# Fitting a nanobody to the helices of a DUF2087 protein

The surface this nanobody covers belongs to a small DUF2087 domain-containing protein. It consists of two helical stretches and their neighboring loops, including the segment near the start of the chain. We explore it by making substitutions in the nanobody and comparing each variant with the baseline, the best design up to that point. All structures and binding outcomes here come from computation, with nothing measured in the lab.

Target sequence: MTEKPLTHKQALAAVIQALGGSWDTERAMLALRVAGYWPPDDEAAGKEARRNLRELADDGLIVRPESDQAVYRLA

Starting nanobody: QWQLVESGGGLVQAGGSLRLSCTASGFTFSILVMGWYRQTAGNEREWVAFISSRGIAMYADSVKGRFTISRDNAKNTVYLQMNSLKPEDTAVYYCAALRITRRTLSWGQGTPVTVSS

Folding the sequences together gives this model.
């Protein structure tokens, strides 16, 4: 089997859709690692996770039900 | 195309332990994200744990510290070690394979676990 890897955004979307629930930066960092993406340190991992969560929210896949919290759920 | 076969379920007293196994066939196991879900009657399946192809684990909050997921790629097998079991862990447990590139989750027929007090 030789399927091409997804982007970080696509991989995070797949995990969020499979699991549901609430998603903070830390959970998203772990999901990217589970999907096989290995950033060099925790700062890089956090930046990538926050970037991808924001982009998925901009796309409409997830929302922030509490505007003062960096926690997302499926729309 | 996929075959996922769970085993190891049964009846156990609260506080006890069980080890579930799941053997996969039909694809390249070493690139899959493997995991476990569980389901009680009348409810949706609840995610329990995933393990990446490189062995990085992720757990639901309700099982952290009590359950450990592991994999043996040579045997195409994923395991769930369940310790400190509680009656609320009673469910049918399903082995799952997440195919990230296809955005699909596949699972087997399940193995029932009953935890009695």
């Amino acid at each position: 089997m030789t399927e091409k890897p997804l982007t970080h955004k696509q991989a995070l979307a797949a995990v969020i859709q499979a699991l549901g629930g609430s998603w903070d930066t830390e959970r998203a960092m772990l999901a990217l690692r589970v999907a096989g993406y290995w950033p060099p340190d925790d700062e890089a991992a956090g930046k990538e996770a926050r970037r991808n969560l924001r982009e998925l929210a901009d796309d409409g896949l997830i929302v922030r039900p509490e505007s003062d919290q960096a926690v997302y759920r499926l729309a | 195309q996929w075959q996922l076969v769970e085993s190891g379920g049964g009846l156990v007293q609260a506080g006890g332990s069980l080890r579930l196994s799941c053997t996969a066939s039909g694809f390249t196991f070493s690139i899959l994200v493997m995991g476990w879900y569980r389901q009680t009657a009348g409810n949706e399946r609840e995610w329990v744990a995933f393990i990446s192809s490189r062995g990085i684990a992720m757990y639901a909050d309700s099982v952290k510290g009590r359950f450990t997921i592991s994999r043996d790629n040579a045997k195409n097998t994923v395991y769930l070690q369940m310790n400190s079991l509680k009656p609320e862990d009673t469910a049918v447990y399903y082995c799952a394979a997440l195919r990230i590139t296809r955005r699909t989750l596949s699972w087997g027929q399940g193995t029932p676990v009953t935890v009695s007090s």

Residues are numbered sequentially along each chain, without an antibody numbering scheme. CDR1, CDR2 and CDR3 are the nanobody's three variable loops.

## The variable loops

Thr101Val, in CDR3, is predicted to impair binding. It replaces a hydroxyl with a methyl group while keeping much the same shape. Neither the starting design nor this variant can be placed reliably on the target, so contacts cannot explain the difference. The starting design remains the baseline.

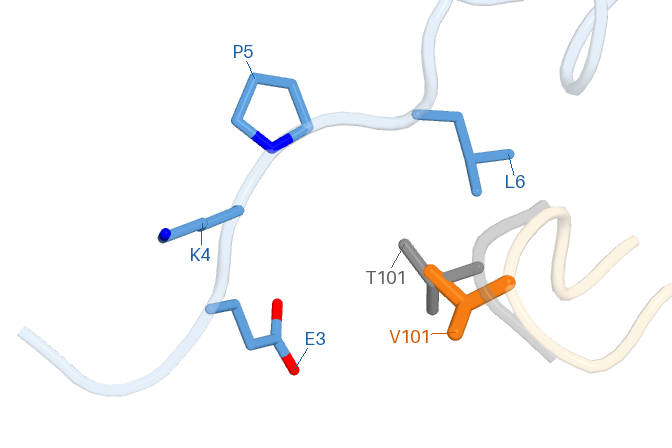
Thr101Val near target Glu3, Lys4, Pro5 and Leu6, with the old side chain in gray, the new one in orange and target residues in blue. Throughout, dashed lines are the polar contacts of just the one model drawn; a bond that most other predictions lack is treated as absent in the text.

Ser52Trp/Ile100Leu is also expected to hurt. It puts a large aromatic group in CDR2 and moves the branch point of a hydrophobic side chain in CDR3. The nanobody's position stays uncertain, and the effects of the two substitutions cannot be separated. The pair is dropped.

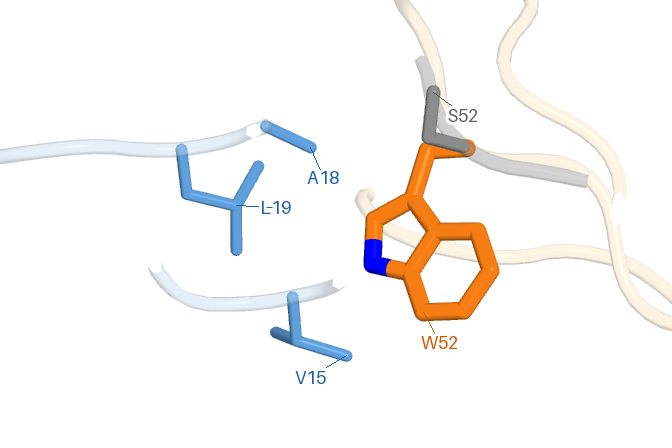
Ser52Trp near target Val15, Ala18 and Leu19, with the old binder overlaid on the new pose.

Leu32Val/Ile100Leu/Arg103Ser is predicted to improve binding, and the model now settles on a defined complex. In CDR3, Leu100 rests against target Ala35 and Ser103 against target Ala14, while Val32 in CDR1 makes no consistent contact. A short serine may approach the alanine-rich helix more easily than a long, charged arginine, but no single substitution can claim the gain. All three enter the baseline.

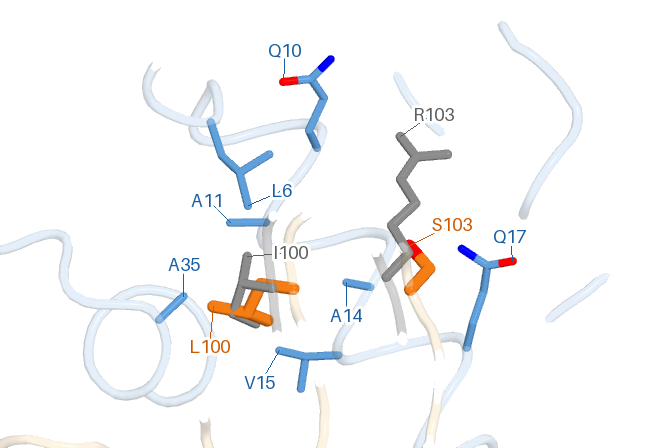
Ile100Leu and Arg103Ser among target residues including Leu6, Ala14, Gln17 and Ala35.

With Arg54Val/Ser103Ile, the prediction is impaired binding. In the baseline, Arg54 of CDR2 lies against target Trp38, and Ser103 meets target Ala14. With both replaced by branched hydrophobic residues, the placement becomes unreliable. Arginine often pairs well with an aromatic ring, and isoleucine may be too bulky beside the helix, so either change could be responsible. Neither is kept.

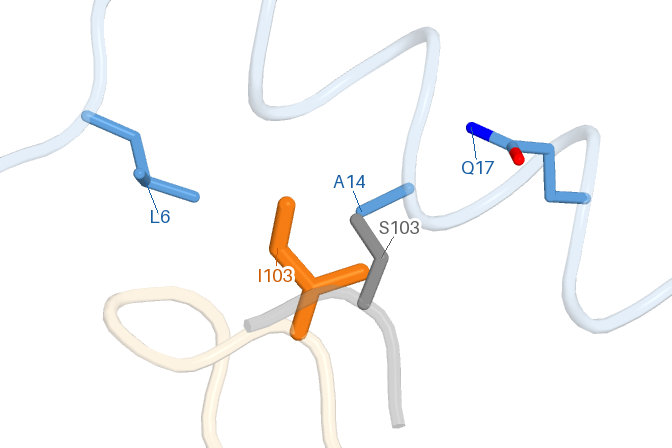
Ser103Ile with target Leu6, Ala14 and Gln17.

## CDR2 against target Val34

Ser52Phe is expected to hurt badly and is set aside. The baseline's serine sits against target Val34, whereas the phenylalanine variant has no dependable docking position. Although an aromatic ring suits valine chemically, there is probably too little room for one here.

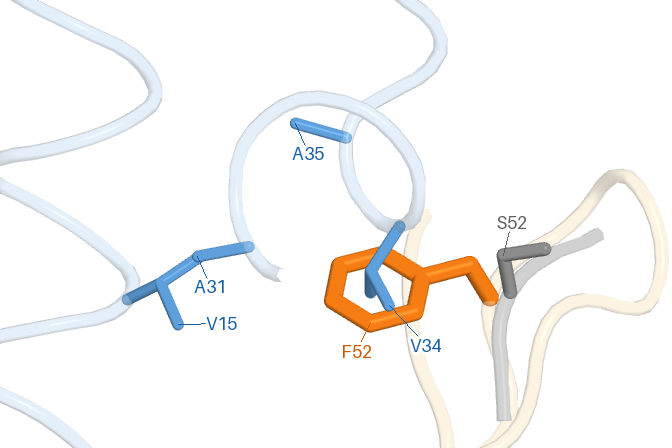
Ser52Phe overlaid on the earlier design's pose, with target Val15, Ala31, Val34 and Ala35.

Ser52Gly is predicted to improve binding and joins the baseline. Glycine only grazes target Val34, so this position makes less direct contact than before. Removing the side chain may let the surrounding residues sit more comfortably on the helix, or allow a backbone shape that serine disfavors.

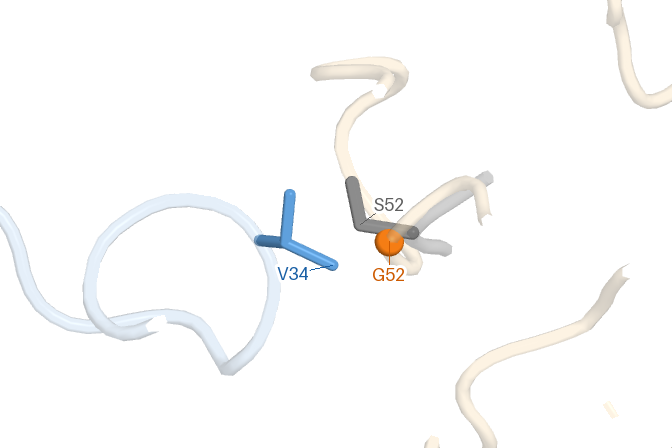
Ser52Gly beside target Val34.

## CDR3 and the target's N-terminal segment

Thr101Arg is expected to help. Threonine only brushes target Leu6, but arginine lies along both Leu6 and Glu3, forms a salt bridge with Glu3 and makes a hydrogen bond to the target backbone at Lys4. Its length and positive tip seem well matched to a segment that offers a hydrophobic side chain near an acidic one. Arg101 is carried forward.

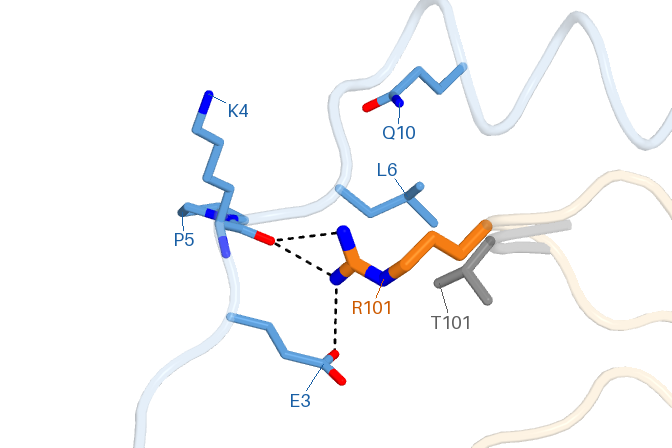
Thr101Arg with target Glu3, Lys4, Pro5, Leu6 and Gln10.

## Around target Val34 and Trp38

Ile56Arg, in CDR2, is predicted to impair binding severely. Isoleucine contacts target Arg33, Val34 and Trp38. Arginine loses Val34 and brings its positive charge close to that of Arg33. The nanobody also shifts, and its Met58 loses contact with target Leu19. Charge repulsion and poorer hydrophobic packing probably both contribute, and Ile56 stays.

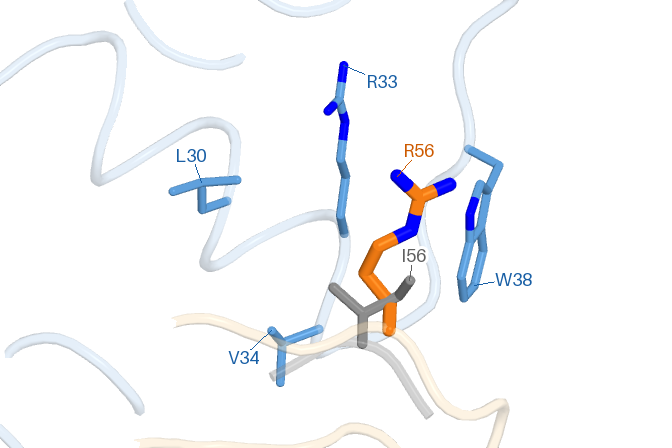
Ile56Arg with target Leu30, Arg33, Val34 and Trp38.

Gly52Ala is expected to hurt greatly. The added methyl group turns a glancing touch on target Val34 into fuller contact, so the contacts alone do not explain the loss. Since glycine also outperforms serine, and phenylalanine fares poorly, a tight space or a need for glycine's backbone freedom is plausible. The baseline keeps Gly52.

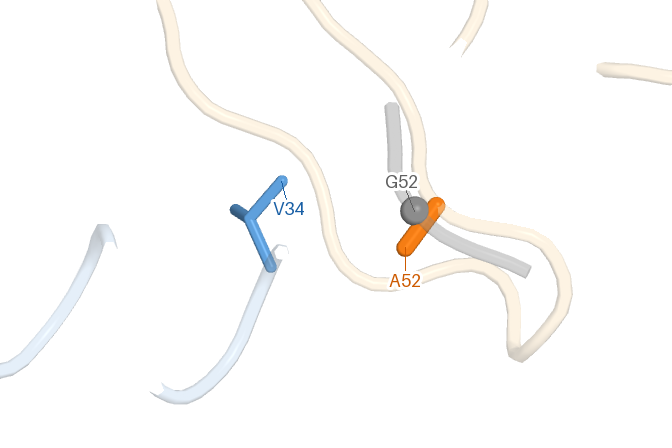
Gly52Ala beside target Val34.

Ser53Gly/Thr104Glu is predicted to improve binding, and both substitutions are adopted. Position 53 in CDR2 skims target Val34 before and after, while position 104 in CDR3 has no lasting target contact as either residue. The contacts offer no explanation, and either substitution or both could account for the gain.

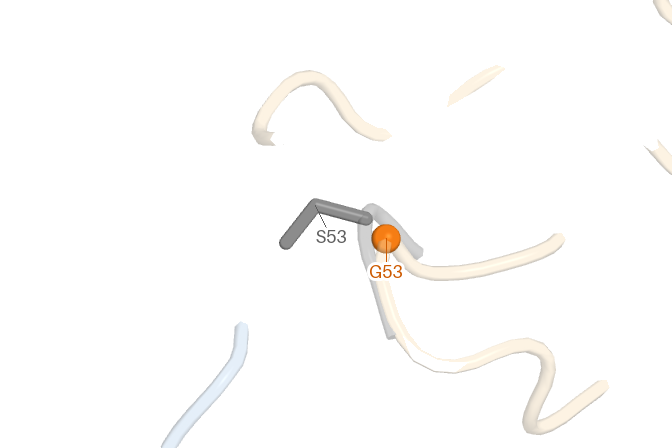
Ser53Gly, with no target residue near enough to be drawn.

## Across the hydrophobic face

For Gly52Trp/Ala57Ile/Leu100Tyr, binding is predicted to be greatly impaired. In the baseline, Gly52 lightly touches target Val34, Ala57 brushes target Leu30 and Val34, and Leu100 sits against target Leu6 and Ala35. Enlarging all three leaves the complex poorly defined. Trp52 is a natural suspect given the other results at that position, though it is not tested alone. The baseline stands.

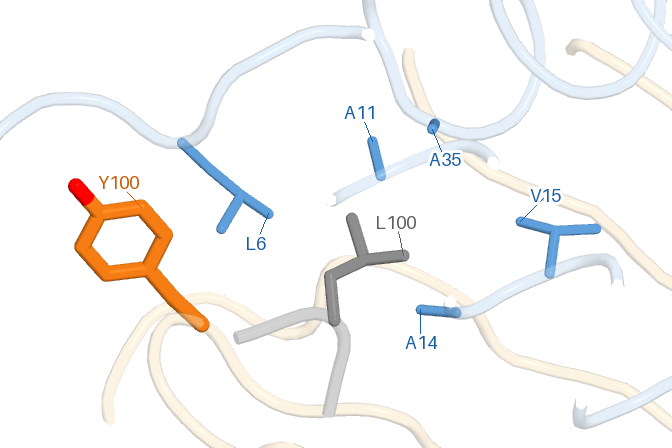
Leu100Tyr overlaid on the earlier design's pose, with target Leu6, Ala11, Ala14, Val15 and Ala35.

Ile56Tyr/Leu98Ser/Leu105Trp is likewise expected to hurt badly. Beforehand, Ile56 meets target Val34 and Trp38, Leu98 covers target Val15 and Ala18, and Leu105 just reaches Ala18. Afterward, no trustworthy placement emerges. Lost hydrophobic surface at position 98 or added bulk at the other two could be the cause, and none of the three is retained.

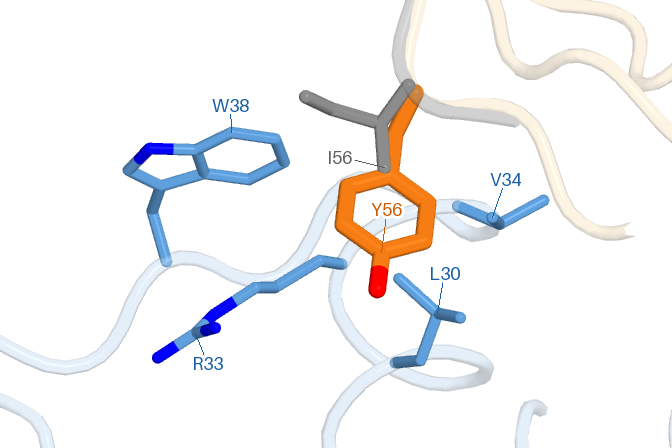
Ile56Tyr overlaid on the earlier design's pose, with target Leu30, Arg33, Val34 and Trp38.

Met58Ile, in CDR2, is predicted to impair binding. Methionine spans target Leu19, Leu30, Ala31 and Val34, linking the two helices. Isoleucine loses Ala31, and a new hydrogen bond from the nanobody's framework Trp47 to the backbone of target Leu19 does not rescue the variant. The longer, more flexible methionine seems to follow this surface better, and it stays.

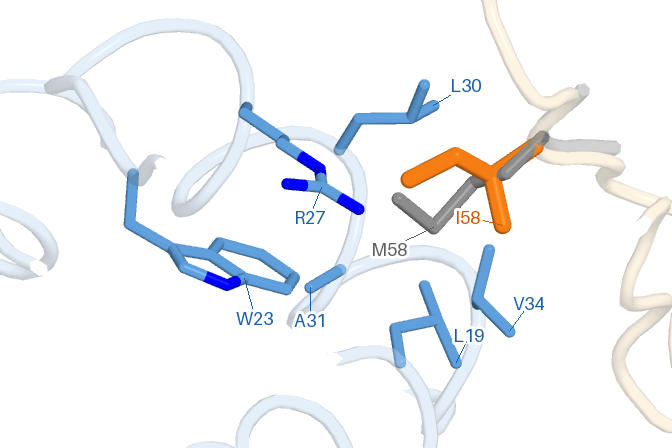
Met58Ile with target Leu19, Trp23, Arg27, Leu30, Ala31 and Val34.

## The target loops beside the helices

Arg101Val is expected to hurt. Valine retains only faint contact with target Glu3 and Leu6, giving up the salt bridge and the hydrogen bond to the target's Lys4 backbone. Valine also fares worse than threonine in the starting design, which supports the idea that this position benefits from polarity as well as reach. Arg101 remains.

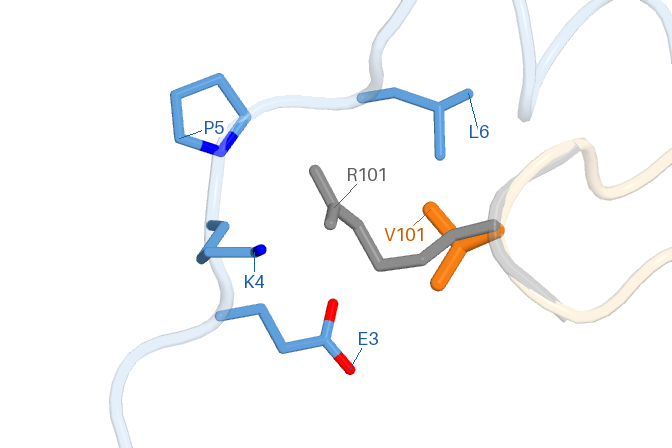
Arg101Val with target Glu3, Lys4, Pro5 and Leu6.

On its own, Ile56Tyr is predicted to impair binding and is not adopted. Tyrosine preserves the contacts with target Val34 and Trp38 and adds one with Arg33, so no missing contact explains the result. The compact isoleucine may simply fit better. The setback is smaller than with Ile56Tyr/Leu98Ser/Leu105Trp, suggesting that at least one of those CDR3 substitutions carries its own cost.

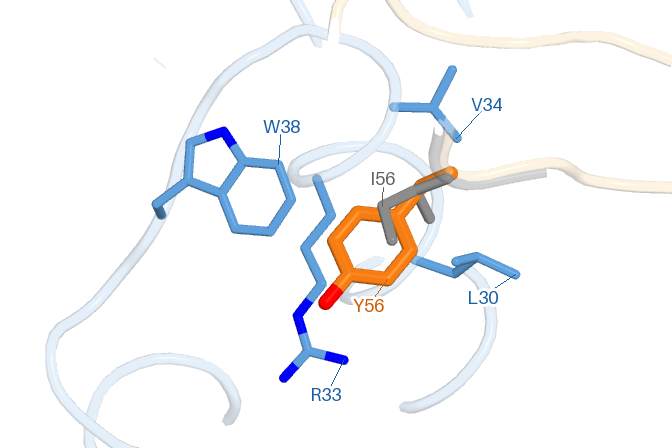
Ile56Tyr with target Leu30, Arg33, Val34 and Trp38.

## Along the target's first helix

Phe50Tyr, in CDR2, is expected to hurt greatly. Phenylalanine lies against target Ala18 and Leu19, while tyrosine holds only Leu19. The effects extend to CDR3, where Leu100 loses target Leu6 and Ser103 loses a hydrogen bond to target Gln17. The extra hydroxyl may be hard to accommodate on this nonpolar surface, disturbing the wider fit. Phe50 is kept.

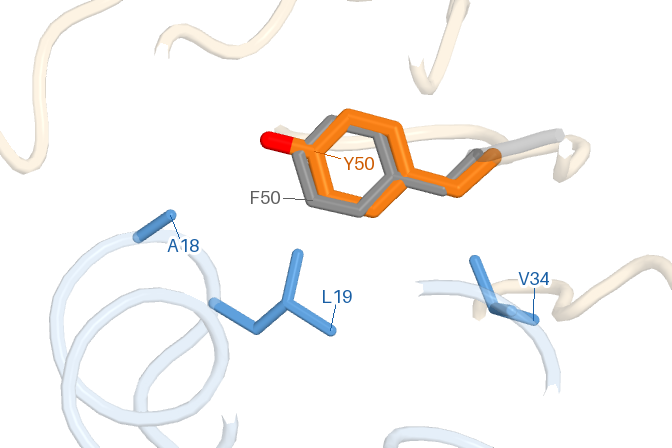
Phe50Tyr with target Ala18, Leu19 and Val34.

Leu98Asp is predicted to impair binding sharply. Leucine covers target Val15 and Ala18, and with aspartate the model no longer finds a convincing arrangement. Burying a carboxylate would strip away its water against side chains that offer no polar partner, which probably explains the result. Leu98 stays in the baseline.

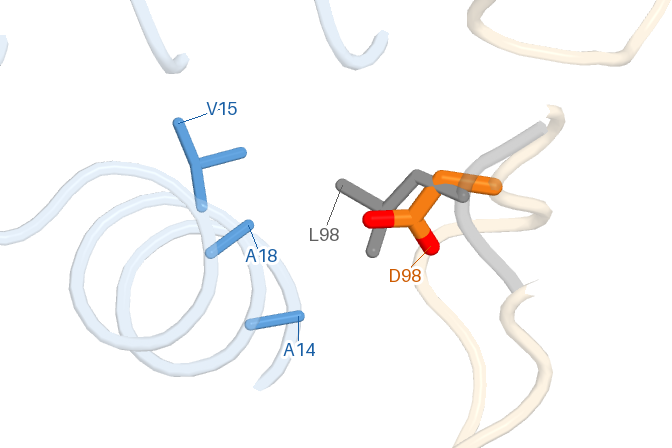
Leu98Asp overlaid on the earlier design's pose, with target Ala14, Val15 and Ala18.

Leu100Lys is expected to hurt severely and is discarded. Lysine keeps the contact with target Leu6 and gains a hydrogen bond to the target backbone at Thr2, but leaves Ala35. Nearby, the nanobody's Leu98 trades target Ala18 for Ala14, and Arg101 loses its hydrogen bond to target Lys4. The new polar contact appears to be poor compensation for unsettling CDR3.

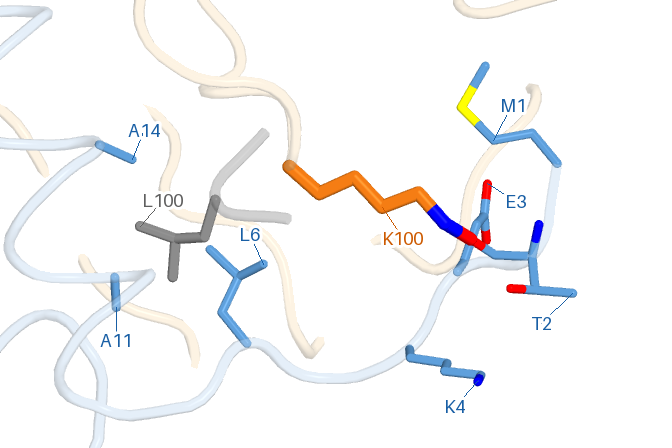
Leu100Lys among target residues including Thr2, Glu3, Lys4, Leu6 and Ala14.

## The whole interface

The best design is the baseline established by Ser53Gly/Thr104Glu. It carries Leu32Val/Ser52Gly/Ser53Gly/Ile100Leu/Thr101Arg/Arg103Ser/Thr104Glu and is predicted to bind far better than the starting nanobody, with a confidently modelled interface.

Final nanobody: QWQLVESGGGLVQAGGSLRLSCTASGFTFSIVVMGWYRQTAGNEREWVAFIGGRGIAMYADSVKGRFTISRDNAKNTVYLQMNSLKPEDTAVYYCAALRLRRSELSWGQGTPVTVSS

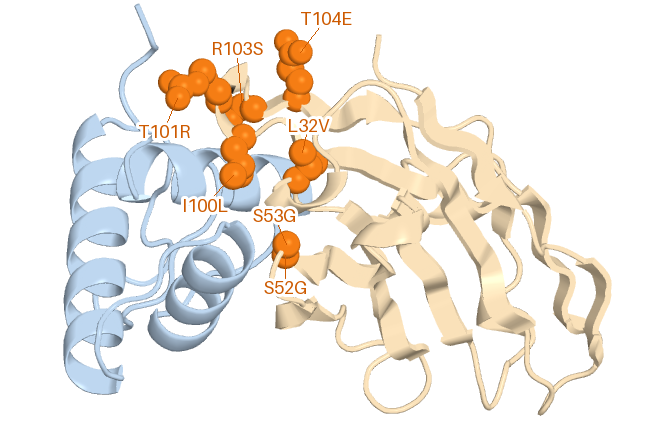
The final complex, with the target in pale blue, the nanobody in pale orange and side chains that differ from the start as orange spheres.

The predictions favor a binder that covers the target's helices with closely fitting nonpolar side chains. Phe50 lies on target Ala18 and Leu19, Leu98 on Val15 and Ala18, and Leu100 on Leu6 and Ala35. A flexible Met58 bridges the helices, and a compact Ile56 meets target Val34 and Trp38. The nanobody's Val33, Tyr37 and Trp47 add contacts with target Val34, the Ala18 backbone and Leu19 respectively, though no variant tests them.

Around that patch, the clearest polar preference is arginine at position 101, which reaches target Glu3 and the Lys4 backbone. Ser103 forms a hydrogen bond with target Gln17, and Arg54 rests on target Trp38, although neither contribution is isolated. At position 52, facing target Val34, glycine is favored over every alternative tried.

The predictions argue against even a methyl side chain at binder position 52, a hydroxyl on the ring at 50, and the charged residues tried at 56, 98 and 100. They also disfavor tyrosine at 56, isoleucine at 58 and valine at 101. On this surface, a new contact is unlikely to help if it costs the snug fit of the hydrophobic center.